# Substitutions in a minibinder against a CheW-like domain

The surface this binder covers is a patchwork of loops, strands and helical segments, where hydrophobic side chains lie beside accessible backbone groups. It belongs to a CheW-like domain-containing protein from unclassified Betaproteobacteria, and the 72-residue minibinder meets it with two helices. All structures and binding outcomes here are predicted by computation, and none comes from an experiment.

Target sequence: MAERISLRDYQRDLAARLRAADTSRMSSKLAVQAGADGWLVDLMESGEVIPVPPITSVAQTRPWFKGVANVRGNLYSVVDFPAFLGGKGVAVGEQSRLLLVAPRYRAGAALLVDASLGLRNPESWQPRETAQAPAAWQRAEYEDEAGRVWKELDVAELVRDQNFLTVGS

Starting binder: GMNKEEIIKEIIRLKDRIPEIIEIIKQLKKRIKDNSEFEKDLFRVVIKMLKKELKNTIKKLKEAIKELKKMQ

A model of the two together, with the target as the first chain:
């Protein structure tokens, strides 16, 4: 017996699969490595993730302010995110990435990170209580099924943070 | 201080840096004209730092040239 699927049933099934895929993508977050920590960024807050382009330094700036980079004709201010957090900076190499801040924030900013770890869905992960008050731009911590700890970045709070904006030394 | 060879290298570095700074300032100013007030805050700080660097670079270049002439 051949399987018979009406055109209406096929279209309904396809539409359902497309909605499920879209919903899963909206709940997923971009995962990046920044020093010893894994960070999650809401996809609505992230722009492109690209290999690290040439960066032109600016004298008399904080060590975490790496300078400016040209991405397809637009300049971005580049912040070494692990260094901004107080750790060692990114050793730029094949795995390192530049995370552009989503255009809607109009920050002209990019975060240098050690690696992109792809998409993660923290919906089933366990929230963690932090031992100390986090910065305003750290929203939450999660523990995944393997016991790895993840921190969630609030991009809107980061780009408004006074320390983030104080690039002069 | 620097020996003669070190001063010459510094003069070359300073001369190369000046037009680089000027070009970056031009591009940042263009970005500010095209974009929102959020970008203006960060880019304005970066332009201020670059203008400071430009002034210091020109001053250092003049001093290095004077020092090189004394070694003649």
């Amino acid at each position: 017996m051949a399987e018979r699927i009406s055109l209406r049933d096929y279209q309904r099934d396809l539409a359902a699969r497309l909605r499920a895929a879209d919903t899963s993508r909206m709940s997923s977050k971009l995962a990046v490595q920044a020093g010893a920590d894994g960070w999650l960024v809401d996809l609505m807050e992230s722009g492109e993730v690209i290999p690290v382009p040439p960066i032109t330094s600016v004298a008399q700036t904080r060590p975490w302010f790496k300078g400016v980079a040209n991405v397809r004709g637009n300049l971005y201010s580049v912040v070494d995110f692990p260094a901004f957090l107080g750790g060692k900076g990114v050793a730029v190499g094949e795995q390192s990435r530049l995370l552009l801040v989503a255009p809607r924030y109009r920050a002209g900013a990019a975060l240098l990170v050690d690696a992109s770890l792809g998409l993660r869905n923290p919906e089933s992960w366990q929230p963690r209580e932090t031992a100390q008050a986090p910065a305003a731009w750290q929203r939450a911590e999660y523990e995944d099924e393997a016991g790895r700890v993840w921190k969630e970045l609030d991009v809107a709070e980061l780009v408004r943070d006074q320390n983030f904006l104080t690039v002069g030394s | 201080g620097m020996n003669k060879e070190e001063i010459i290298k510094e003069i070359i570095r300073l001369k190369d840096r000046i037009p680089e700074i000027i070009e970056i300032i031009k591009q940042l100013k263009k970005r500010i004209k095209d974009n929102s007030e959020f970008e203006k805050d960060l880019f304005r700080v970066v332009i201020k730092m670059l203008k400071k660097e430009l002034k210091n670079t020109i001053k250092k270049l003049k001093e290095a040239i004077k020092e090189l002439k004394k070694m003649q």

Each round makes one substitution in the reference, the best binder so far.

## Helix 2 and the target's C-terminal region

In round 1, Phe43 to Trp is computed to be unfavorable. Binder Phe43 rests against target Gly108, whereas the tryptophan variant cannot be placed reliably. Glycine allows a ring to approach the backbone closely, and the larger indole may not fit there.

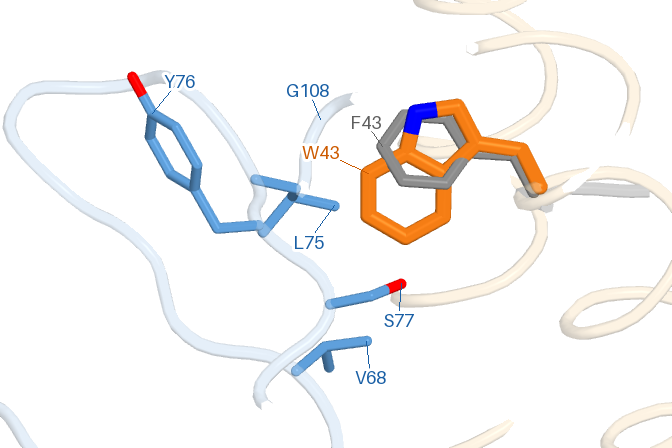
Phe43 to Trp, with the old side chain gray, the new one orange, and target Val68, Leu75, Tyr76, Ser77 and Gly108 blue. Dashes in these pictures mark polar contacts in a single prediction; the discussion ignores those that don't recur across predictions.

Round 2, Phe38 to His, leaves computed binding about level. Phenylalanine lies against target Arg106, which histidine only grazes, so this packing appears to contribute little. The starting design remains the reference.

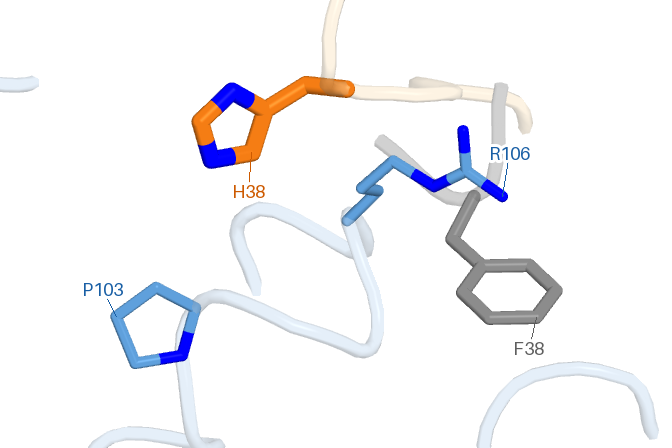
Phe38 to His near target Pro103 and Arg106, with the old binder laid onto the new pose.

With Val45 to Asn in round 3, computed binding goes up sharply. Valine's nonpolar contact with target Val167 gives way to a hydrogen bond from asparagine to the backbone of target Leu165. The amide probably satisfies a backbone group that valine cannot. Asn45 is carried forward.

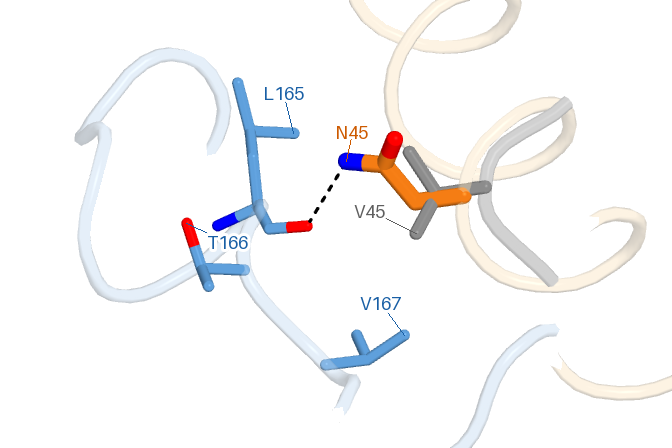
Val45 to Asn beside target Leu165, Thr166 and Val167.

## The target's Leu75 strand and Ala59 loop

Round 4 changes Arg31 to Gln on helix 1 and is computed to be favorable. Both residues hydrogen-bond to the backbone of target Leu75, but glutamine also packs against Asn74 and Leu75, and binder Leu42 gains contact with target Ala109. The shorter side chain seems to sit more snugly along the strand, and it joins the reference.

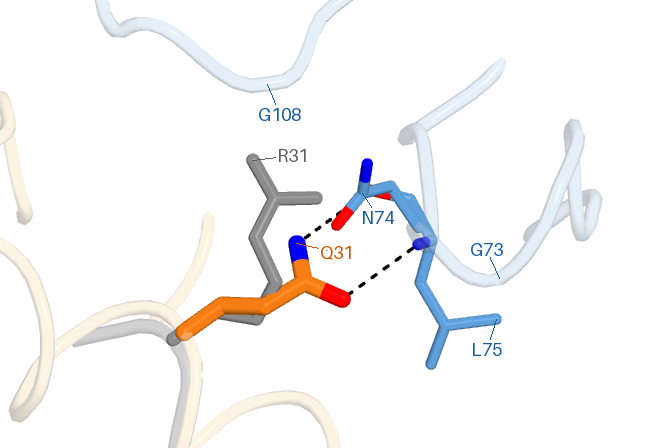
Arg31 to Gln with target Gly73, Asn74, Leu75 and Gly108.

Glu53 to Arg, in round 5, sends computed binding steeply down. This helix 2 glutamate lies against target Ala59 and hydrogen-bonds to its backbone, while the arginine variant yields no dependable arrangement. A carboxylate can accept a bond from a backbone NH, a role that the longer, positively charged arginine presumably cannot fill.

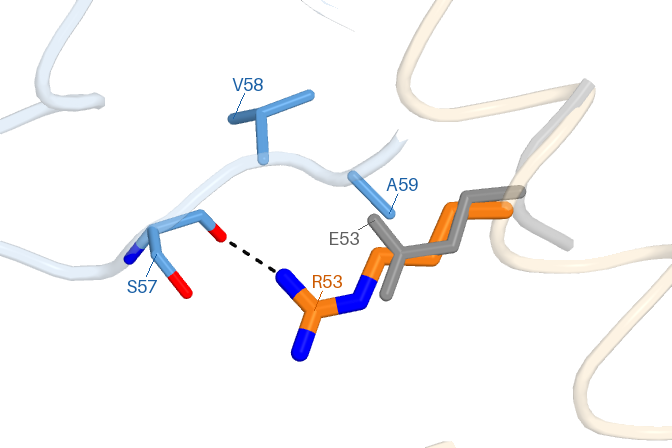
Glu53 to Arg near target Ser57, Val58 and Ala59.

In round 6, Lys52 to Ser is computed to be neutral and is set aside. The helix 2 lysine hydrogen-bonds to target Gln60, which serine hardly reaches. Competition from water may make that bond worth little.

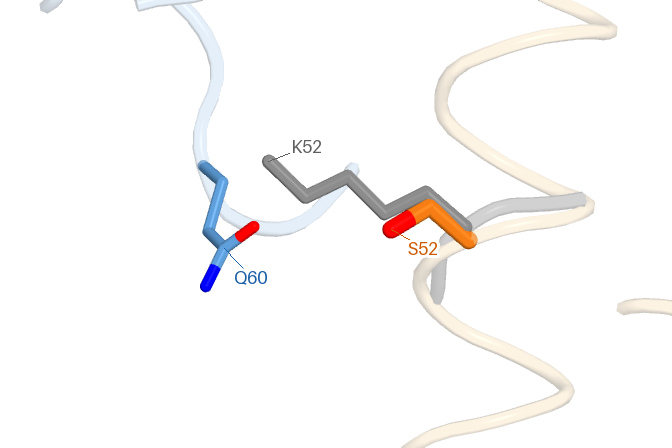
Lys52 to Ser beside target Gln60.

## Along helix 2 and the adjoining binder loop

Round 7, Phe38 to Tyr, brings no appreciable change in computed binding. In the current reference, phenylalanine contacts target Arg106, Ala107 and Gly108, while tyrosine merely brushes the first two. Close packing on this loop again looks dispensable, and Phe38 stays.

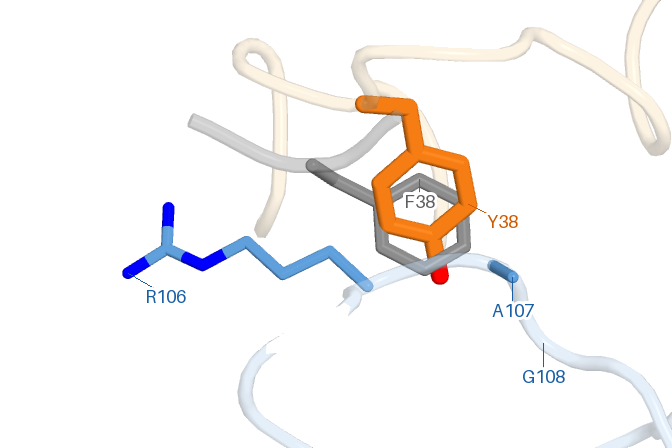
Phe38 to Tyr with target Arg106, Ala107 and Gly108.

Leu50 to Phe is computed to be neutral in round 8. The ring keeps leucine's contact with target Val58 and also reaches Val68. Elsewhere, binder Asn35 loses a hydrogen bond to target Arg106, and binder Leu42 leaves target Ala109. The gain and losses may cancel, and Leu50 is retained.

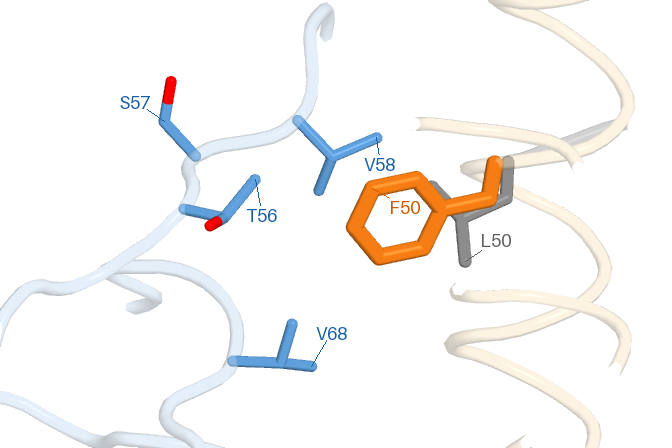
Leu50 to Phe near target Thr56, Ser57, Val58 and Val68.

Round 9 introduces Glu39 to Gly, and computed binding goes up. Glutamate forms a backbone-to-backbone hydrogen bond with target Arg106, whereas glycine only skims Arg106 and Ala107. Ser36, in the binder's loop, now bonds to the backbone of target Tyr105 and Arg106, engaging the latter through both side chain and backbone.

Meanwhile, binder Asn35 loses its bond to target Arg106, and binder Asp41 and Leu42 lose contact with target Leu165 and Ala109, respectively. Glycine's flexibility may let the loop settle into an arrangement that outweighs these losses. Gly39 enters the reference.

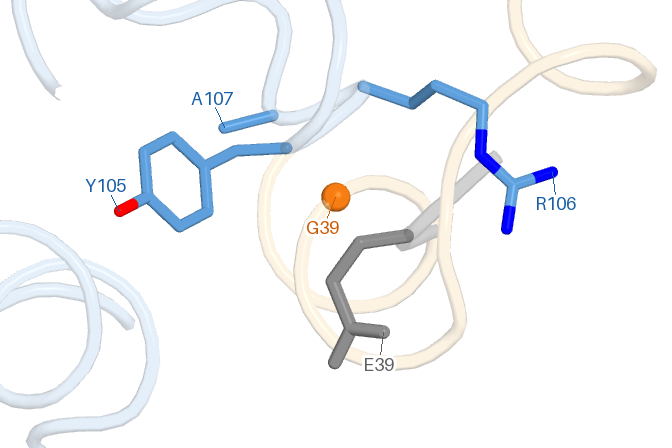
Glu39 to Gly beside target Tyr105, Arg106 and Ala107.

## The hydrophobic face of helix 1

In round 10, Ile24 to Leu is computed to be unfavorable. Isoleucine spans target Thr56 and Val68, but leucine keeps only Val68. Binder Gln27 loses its bond to the backbone of target Gly73, and binder Phe38 leaves target Leu165, although binder Phe43 gains target Leu75. Since the two residues are isomers, the likely cause is shape, with branching near the backbone fitting better.

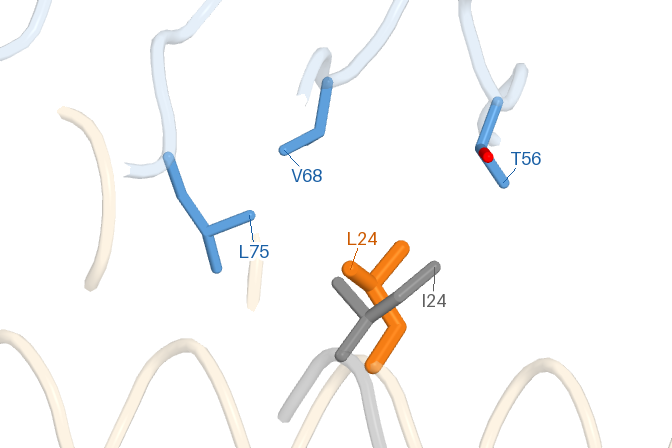
Ile24 to Leu with target Thr56, Val68 and Leu75.

## The target's C-terminal segment and the binder's outer surface

Round 11 changes Met49 to Leu, and computed binding holds steady. On helix 2, methionine reaches target Gln60, Thr61 and Gly168, while leucine lies against Val167 and Gly168. Neither arrangement seems preferred, so Met49 remains.

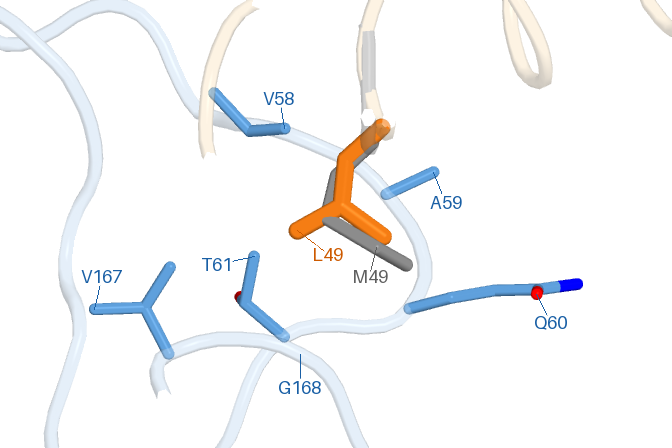
Met49 to Leu among target Gln60, Thr61, Val167 and Gly168.

Asn45 to Ser, in round 12, is computed to be neutral. The hydrogen bond moves from the backbone of target Leu165 to that of Val167, which binder Val46 now also contacts. Either small polar residue can apparently pair with this stretch of backbone. The reference keeps asparagine.

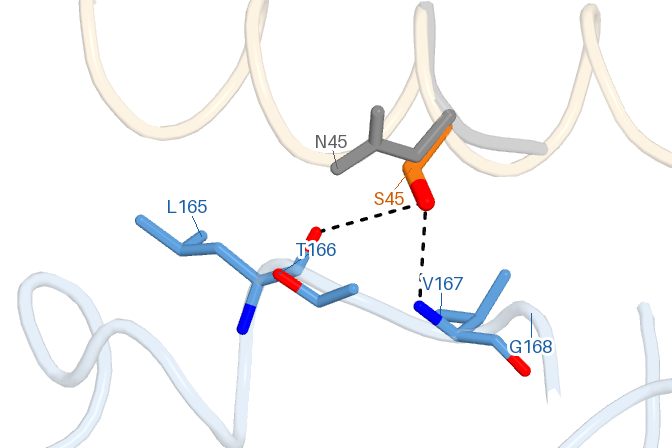
Asn45 to Ser beside target Leu165, Thr166, Val167 and Gly168.

With Phe38 to Trp in round 13, computed binding is essentially unchanged. Phenylalanine by now rests on target Arg160 and Leu165, and tryptophan does the same. The larger ring finds room but no new partner, and it is not adopted.

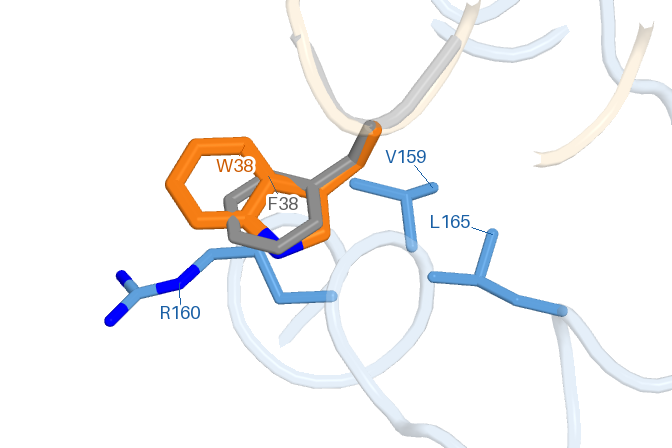
Phe38 to Trp near target Val159, Arg160 and Leu165.

Round 14, Asp16 to Asn, is computed to make little difference. Neither residue at this helix 1 position has a lasting contact with the target, consistent with the charge being unimportant to the interface. Asp16 stays.

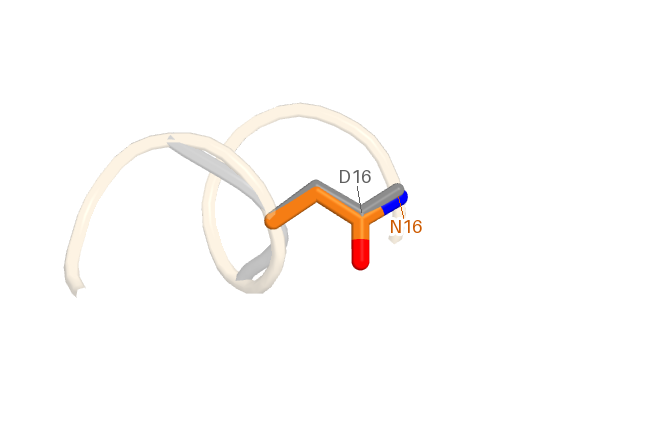
Asp16 to Asn, with no target residue close enough to be drawn.

Round 15 changes Asn45 to Leu, and computed binding goes down sharply. Leucine touches target Leu165 but cannot replace the hydrogen bond to its backbone. Binder Gln27 also loses its bond to target Gly73, and binder Ser36 and Phe38 lose packing against target Arg106 and Arg160, respectively. Taken with valine and serine, this suggests that hydrogen bonding matters more than hydrophobic contact at position 45.

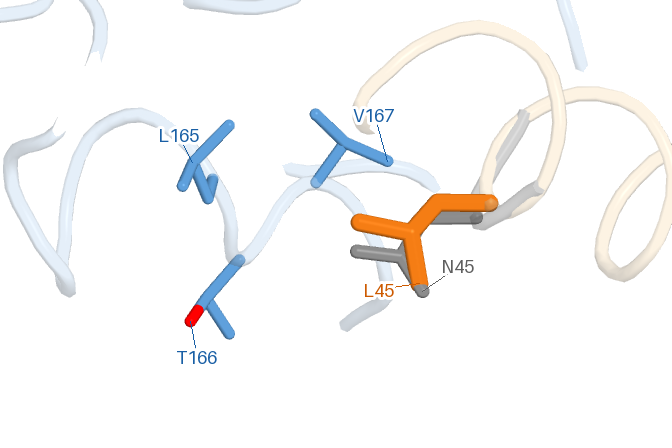
Asn45 to Leu with target Leu165, Thr166 and Val167.

In round 16, Met49 to Ala is computed to be neutral, and the reference stands. Methionine's packing on target Gln60, Thr61 and Gly168 is replaced by glancing contact with Val58 and Thr61. Despite its reach, the long side chain appears to add little.

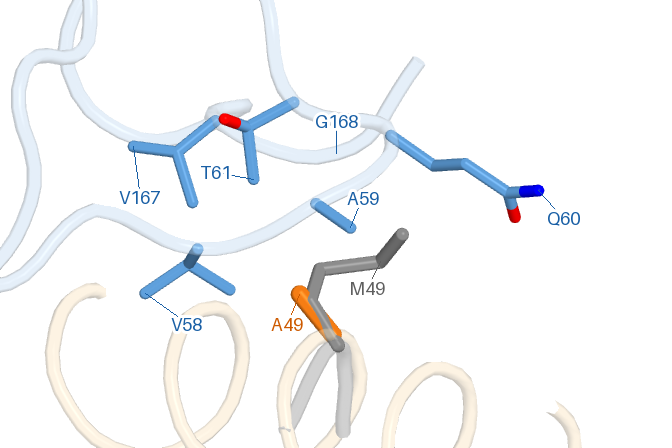
Met49 to Ala among target Val58, Gln60, Thr61 and Gly168.

## The whole interface

The best design combines Arg31 to Gln, Glu39 to Gly and Val45 to Asn. Its computed binding is far above that of the start, and its interface is predicted with confidence.

Final binder: GMNKEEIIKEIIRLKDRIPEIIEIIKQLKKQIKDNSEFGKDLFRNVIKMLKKELKNTIKKLKEAIKELKKMQ

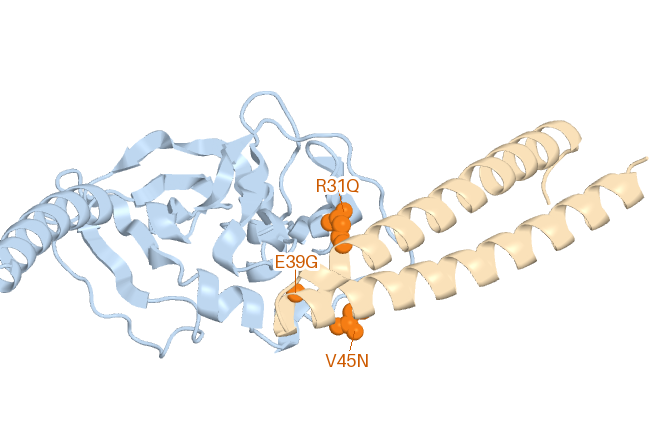
The final complex, with the target pale blue, the binder pale orange and the side chains that differ from the start as orange spheres.

The predictions favor a binder that hydrogen-bonds to this target's backbone. The clearest preferences are for a small polar residue, Asn or Ser, at binder position 45 and for Glu over Arg at 53, facing target Ala59. Gln at 31 suits the target's Leu75 strand, and Gly at 39 is favored, possibly because it helps binder Ser36 reach the backbone around target Arg106.

Among the binder's packing residues, the predictions favor β-branched Ile at 24 and the smaller Phe ring at 43. Positions 16, 38, 49, 50 and 52 tolerate the replacements tried. The choices to avoid are nonpolar Val or Leu at 45 and Arg at 53, followed by Trp at 43 and Leu at 24.